The target was a polymerase beta nucleotidyltransferase domain-containing protein from the Parcubacteria group.

Target sequence: MSKDKVKKIVCSYAAELKKSNFPFASIFWFGSTAKGLANKFSDIDVAIFSDKLRRFENSSALWMAGSNVDGRIEPHGFTVADFNDKNNPMVNEIKKTGIRIV

Starting nanobody, numbered sequentially rather than by an antibody scheme: QVKLEESGGGLVQAGGSLRLSCAASGSTFSIYKMGWFRQAPGKEREFVADIVLSTGRTYYADSVKGRFTIYRDNYKNTVYLQMNSLKPEDTAVYYCNAYDPDEVRKYWGQGTQVTVSS

This is the structural model for those sequences.
């Protein structure tokens, strides 16, 4: 699975969230597919930063949107404040190696 | 061509346990992952758990982490959801889901009712 194909999938995911009126500040593509290390069975890791995600029940919209675009999408929801949380190893990985899509 | 059949739902008291099953049949060769969503009356469908069939990697919604376990049968296209320490807020119709990346297609079951009484 090419990096260009995965990027198109992630852009479609962002469009799906916009179409469903889910508010977000930013979306990052990260993990093995963003590093070019993936095969067709790899997860497509996507980080969504949104204050709507202060309530965990709102994260279900992220999974529904993923299933409508490509079932390999694994969404990871964060609040906007989480972007500055130095104690979150996943956020640290996103900032270090992730690709901002929006 | 993929049919999903859920079973194992029912009525249980709070603190109890249930095990849901989802059997996939038909053209199942390229199913990437299977999982569970649930929908309570008047609420939107929400993610519960899934498992990537090739690796066994699992993911859980925060609301069920530590209480629910998803696992697969290695010899069948069947996944299970073991639900422990059930709470009234777990009451919902539970839907099995499967994704086939080669067909670019998602499949849903008809759902099984889980009712947790206080």
């Amino acid at each position: 699975m090419s990096k260009d194909k995965v990027k198109k999938i992630v852009c479609s995911y962002a469009a799906e969230l916009k179409k469903s009126n889910f508010p977000f500040a930013s979306i990052f593509w990260f993990g093995s597919t963003a590093k070019g290390l993936a095969n067709k069975f790899s997860d497509i890791d996507v980080a969504i930063f949104s204050d709507k995600l202060r309530r965990f029940e709102n994260s279900s919209a992220l999974w529904m949107a993923g299933s409508n675009v490509d079932g390999r999408i694994e969404p990871h929801g964060f609040t906007v404040a989480d972007f500055n949380d130095k104690n979150n190893p996943m956020v640290n990985e996103i900032k270090k190696t992730g690709i901002r899509i929006v | 061509q993929v049919k999903l059949e859920e079973s194992g739902g029912g009525l249980v008291q709070a603190g109890g346990s249930l095990r849901l099953s989802c059997a996939a049949s038909g053209s199942t060769f390229s199913i990437y992952k299977m999982g569970w969503f649930r929908q309570a009356p008047g609420k939107e469908r929400e993610f519960v758990a899934d498992i990537v069939l090739s690796t066994g990697r699992t993911y859980y919604a925060d609301s069920v982490k530590g209480r629910f376990t998803i696992y697969r049968d290695n010899y069948k296209n069947t996944v299970y959801l073991q639900m422990n320490s059930l709470k009234p807020e777990d009451t919902a119709v539970y839907y099995c889901n499967a994704y086939d990346p080669d067909e670019v297609r998602k499949y849903w079951g008809q759902g099984t009712q889980v009712t947790v009484s206080s």

All structures were computer models, and the effects on binding were predicted from them rather than measured.

## Design 1: Y99D+D102V

Y99D+D102V, both in CDR3, was predicted to bind far worse than the starting nanobody. Binder Y99 had hydrogen-bonded to target D70 and rested against D70 and G71, while binder D102 had formed a salt bridge with target K40. The variant could not be placed reliably. An acid beside D70 and the loss of a charge pair were both plausible causes, but their effects were not separated.

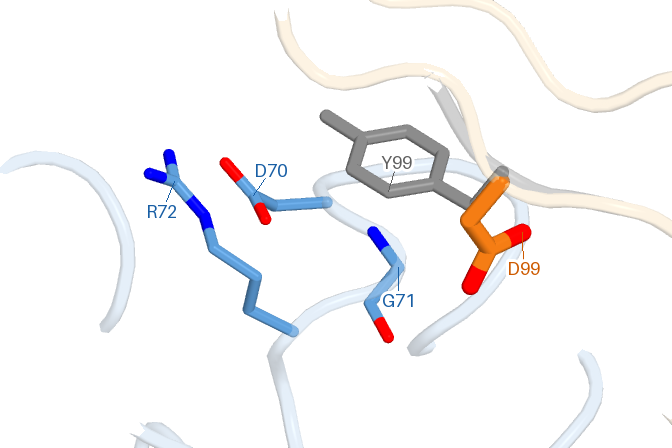
Y99D laid onto the earlier pose, with the old side chain gray, the new one orange and target D70, G71 and R72 blue. Throughout, dashed lines are the polar contacts of just the one model drawn; only those that persist from model to model count as bonds in the text.

## Design 2: P101V

With P101V in CDR3, predicted binding was greatly reduced relative to the start. The proline had lain against target R72, and the valine variant had no dependable binding pose. Removing a proline can loosen a loop, but no contacts were available to explain the drop.

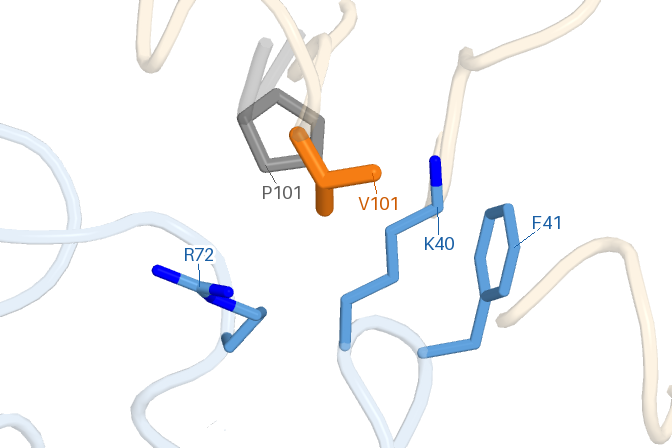
P101V beside target K40, F41 and R72.

## Design 3: R57E

The CDR2 substitution R57E was computed to be strongly unfavorable, leaving the start as the running best. Binder R57 had made a salt bridge with target D43. No trustworthy complex emerged with glutamate, probably because the charge reversal turned an attraction into a repulsion.

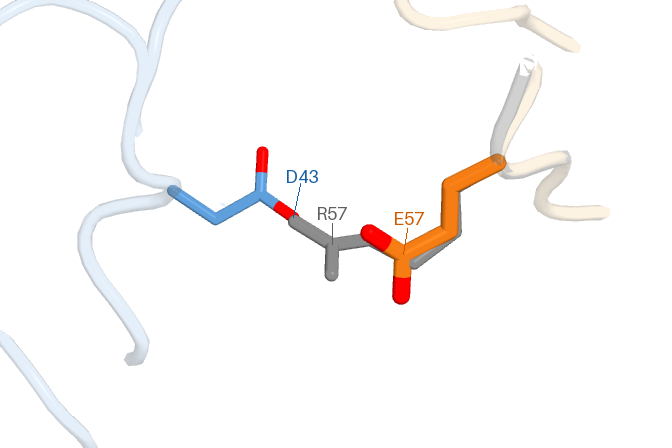
R57E superimposed on the earlier pose, with target D43.

## Design 4: P101V+K106T

The CDR3 pair P101V+K106T was predicted to bind better and became the running best. Where proline had touched only target R72, V101 also reached K40 and F41. Binder K106 had contacted target S67 and hydrogen-bonded to N68, whereas the shorter T106 bonded to the S67 backbone. Binder Y32 lost its hydrogen bond to the target F41 backbone. Since P101V alone had fared badly, the valine appeared to need threonine at 106.

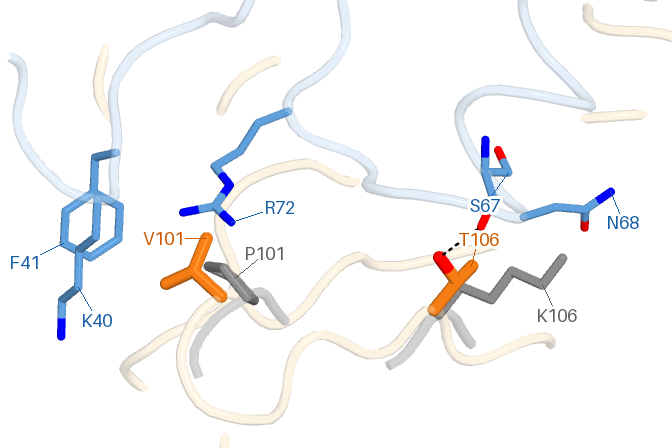
P101V+K106T with target K40, F41, S67, N68 and R72.

## Design 5: Y59F+V101D

Y59F+V101D reduced predicted binding against the new running best. In CDR2, F59 kept the tyrosine's contact with target W63 and also touched E74. D101 held none of valine's contacts with target K40, F41 and R72, and binder D102 lost its salt bridge to K40. Binder Y32 and S54 gained contacts with target F41. The lost packing at 101 seemed the likelier cost, though neither substitution was tested alone.

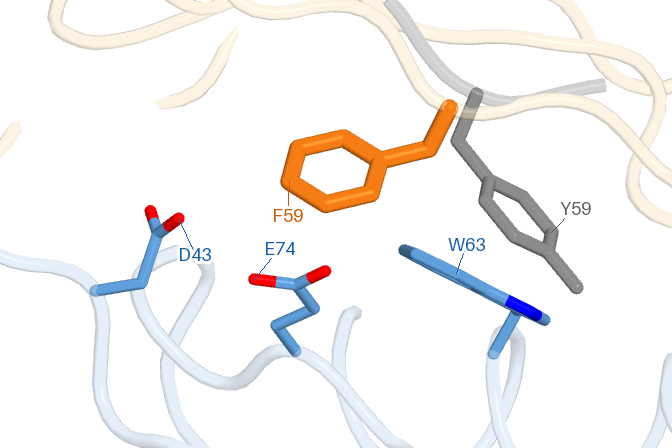
Y59F with target D43, W63 and E74.

## Design 6: Y59Q

The Y59Q design was predicted to bind worse. Glutamine still lay against target W63, as tyrosine had, and added a hydrogen bond to target E74. That bond apparently could not make up for removing a broad aromatic surface next to the tryptophan.

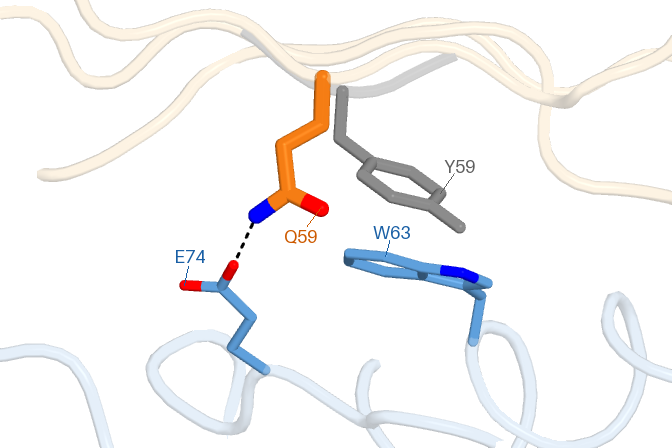
Y59Q next to target W63 and E74.

## Design 7: V101F

V101F was computed to be unfavorable. Valine had touched target K40, F41 and R72, but phenylalanine met only F41. The salt bridge from binder D102 to target K40 disappeared, although binder Y32 regained its bond to the F41 backbone. The ring may have been too bulky to let CDR3 settle as before.

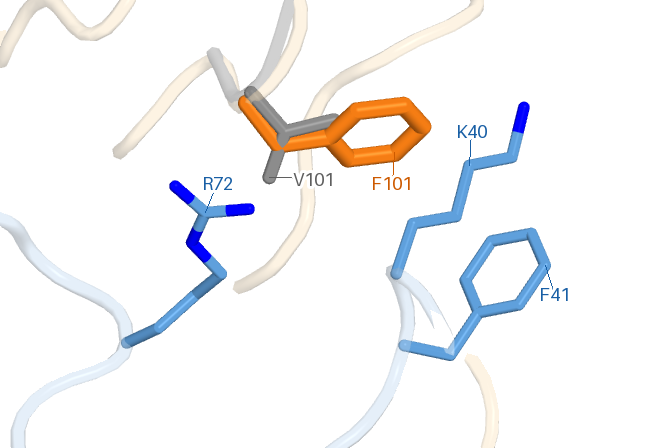
V101F among target K40, F41 and R72.

## Design 8: Y32L

Predicted binding was reduced by Y32L in CDR1. Leucine preserved the packing against target F41 and R72 but could not replace tyrosine's hydrogen bond to D43. Binder K33 gained a bond to the target I73 backbone and a salt bridge to target E74, while binder R57 lost its own bridge to E74 and the acidic binder D50 came close to that glutamate. Either the missing tyrosine or this rearrangement of charges could have been responsible.

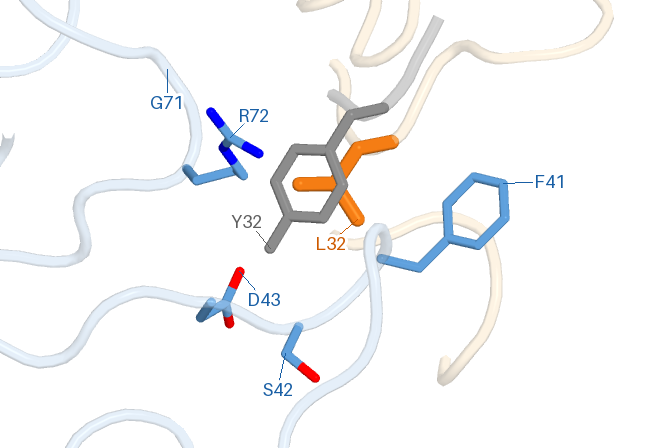
Y32L with target F41, S42, D43, G71 and R72.

## Design 9: Y32K+V101D

Combining Y32K+V101D gave a design predicted to bind far worse. Binder Y32 and V101 had both rested on target F41 and R72, with Y32 also bonding to D43 and V101 touching K40. The variant's position on the target was uncertain. Placing two charges on this shared packing surface may have been too costly, since charged groups resist losing their surrounding water.

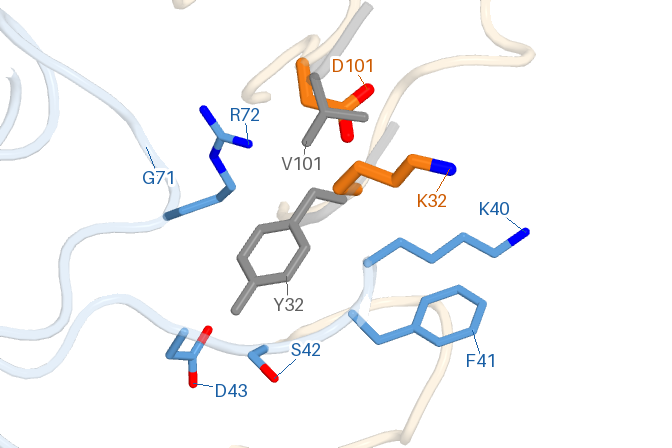
Y32K+V101D near target K40, F41, D43 and R72.

## Design 10: Y99R

Y99R sharply reduced predicted binding. In the running best, tyrosine had covered the target loop residues D70, G71 and R72 and hydrogen-bonded to D70. Arginine yielded no reliable pose. Although it could in principle pair with D70, the site seemed to prefer a neutral ring, and target R72 may have repelled it.

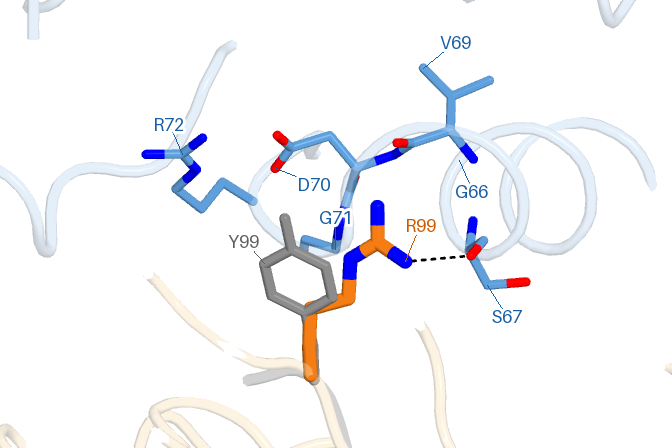
Y99R with target S67, V69, D70, G71 and R72.

## Design 11: S54R

Predicted binding improved with S54R in CDR2, and the substitution was carried forward. Serine had made no lasting contact with the target, whereas arginine reached target F41. Its length probably let it cover more of that aromatic side chain, against which a flat, positive guanidinium group can sit favorably.

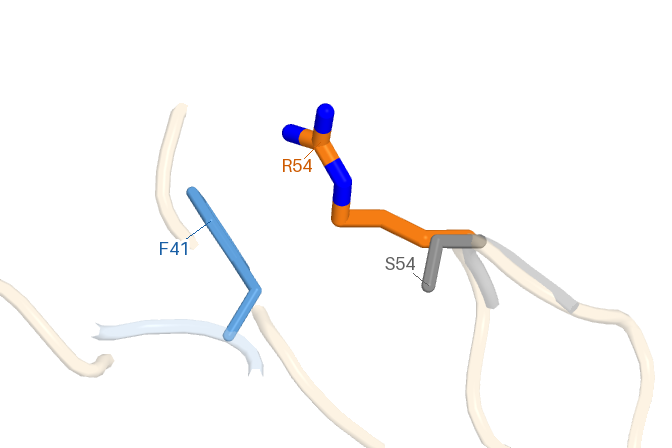
S54R beside target F41.

## Design 12: V52N+D102Q

V52N+D102Q was computed to be highly unfavorable. Binder V52 in CDR2 had had no stable partner on the target, and asparagine only grazed target D43. Neutral Q102 gave up the salt bridge to target K40 and found no replacement. Binder Y32 traded contact with target G71 for a bond to the F41 backbone, and binder R45 met target M64. The missing charge pair was a likely cause, but a cost from V52N could not be excluded.

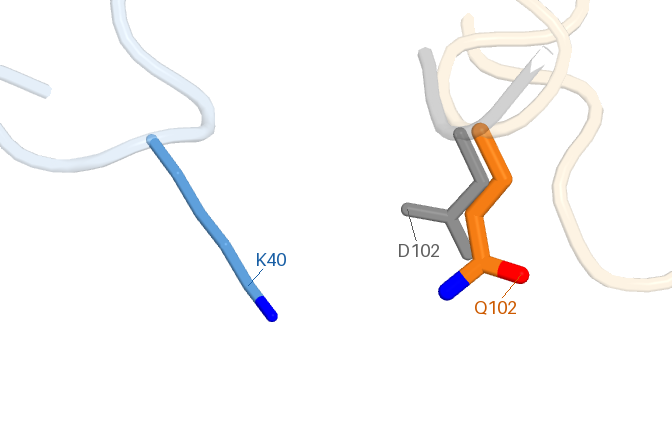
D102Q with target K40.

## Design 13: K33I

With K33I in CDR1, the nanobody was predicted to bind worse. Lysine had lain against target G71 and hydrogen-bonded to its backbone, while isoleucine only brushed it. Binder R45 gained contact with target M64. Glycine leaves its backbone accessible, which probably suited a long hydrogen-bond donor better than a branched hydrocarbon.

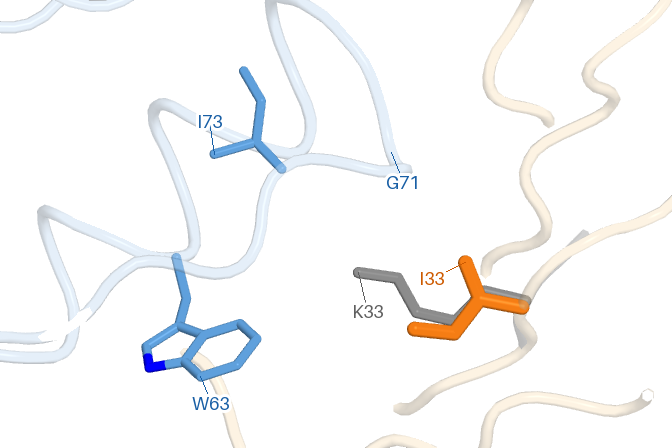
K33I with target W63, G71 and I73.

## Design 14: Y99K

Y99K was predicted to bind much worse than the running best. It removed the ring that had lain across target D70, G71 and R72, along with the hydroxyl bonded to D70, and no convincing bound arrangement was found. Together with Y99R, this suggested that a flexible positive side chain was a poor replacement for the ring, even beside an acid.

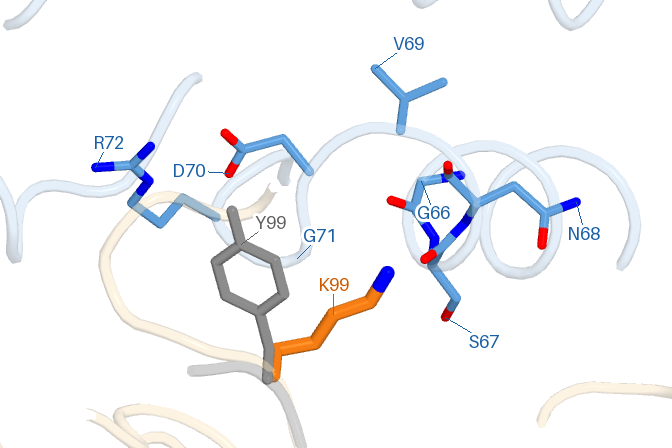
Y99K overlaid on the earlier pose, with target residues G66 through R72.

## Design 15: Y99F

Y99F was computed to be favorable and joined the running best. Phenylalanine kept the packing across target D70, G71 and R72 while giving up the hydrogen bond to D70. The ring therefore appeared to be what mattered at this position. The contacts did not explain the gain itself, though the hydroxyl may have cost more to withdraw from water than its bond repaid.

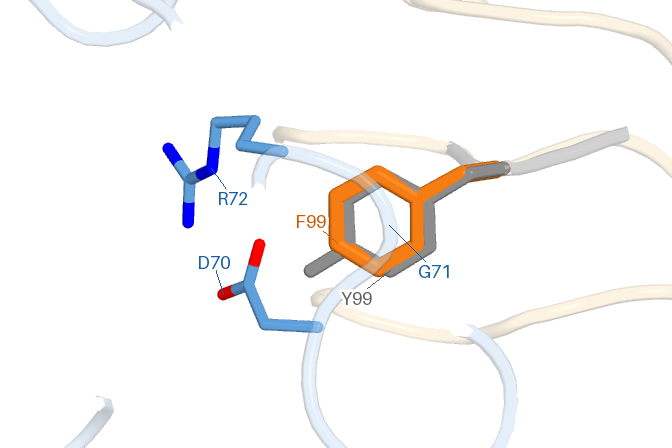
Y99F against target D70, G71 and R72.

## Design 16: T106K

Restoring the original lysine with T106K greatly reduced predicted binding. Lysine kept the hydrogen bond to the target S67 backbone and added one to N68, but lost threonine's packing against S67. Binder framework contacts also vanished: F37 with target W63, F47 with target S60, and W108 with target M64. The longer side chain may have kept the framework from seating closely on this target helix.

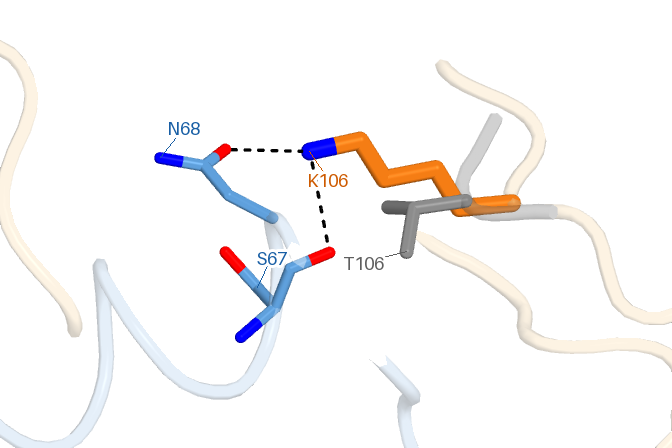
T106K with target S67 and N68.

## Design 17: V104G+T106K

The CDR3 combination V104G+T106K was predicted to bind far worse. Binder V104 had lightly touched target V69, D70 and R72, and glycine made no persistent contact. K106 bonded to the target S67 backbone without threonine's packing. The same framework contacts were lost as with T106K alone, although binder F37 now reached S67. Lysine could have accounted for the drop, so the effect of V104G remained unclear.

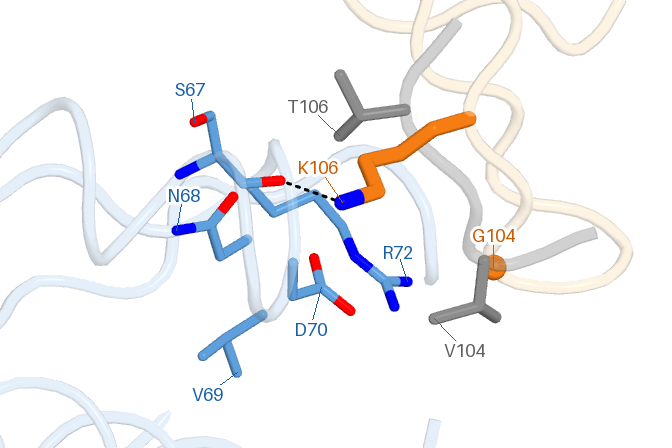
V104G+T106K with target S67, N68, V69, D70 and R72.

## The final design and what the target favors

The best overall was design 15, which carried S54R+Y99F+P101V+K106T. It was predicted to bind far better than the start, and its interface was modelled with confidence.

Final sequence: QVKLEESGGGLVQAGGSLRLSCAASGSTFSIYKMGWFRQAPGKEREFVADIVLRTGRTYYADSVKGRFTIYRDNYKNTVYLQMNSLKPEDTAVYYCNAFDVDEVRTYWGQGTQVTVSS

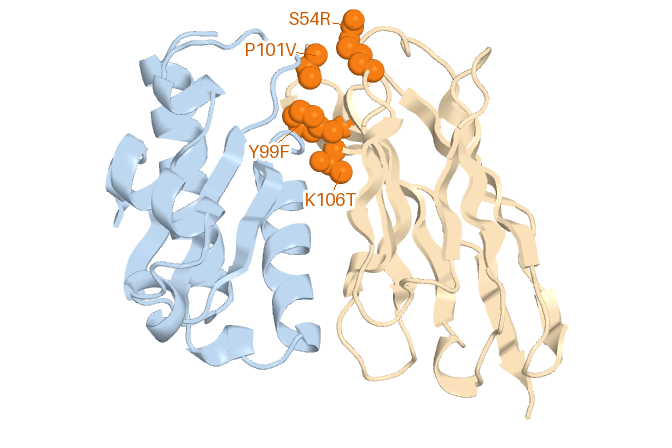
The whole final complex, with the target pale blue, the binder pale orange and the side chains that differ from the start as orange spheres.

The predictions favored a binder that covered the target loops at K40 to D43 and D70 to R72 with closely fitting side chains. On the binder, that meant phenylalanine at 99, tyrosine rather than leucine at 32, and a compact valine at 101, provided that 106 was threonine. Arginine at 54 extended the coverage of target F41, and lysine at 33 supplied a hydrogen bond to the target G71 backbone. The preferred charge pairs joined binder R57 to target D43 and E74, and binder D102 to target K40, although D102 was never changed alone.

Along the target helix bearing S60, W63, M64 and S67, the models favored packing by binder framework residues F37, R45, F47 and W108, with tyrosine at 59 and the short threonine at 106. They disfavored charged side chains at 99, a bulky ring and probably an acid at 101, charge reversal at 57, and lysine at 106 alongside V101. An added hydrogen bond was not enough at either 59 or 106, where the predictions appeared to reward close packing more.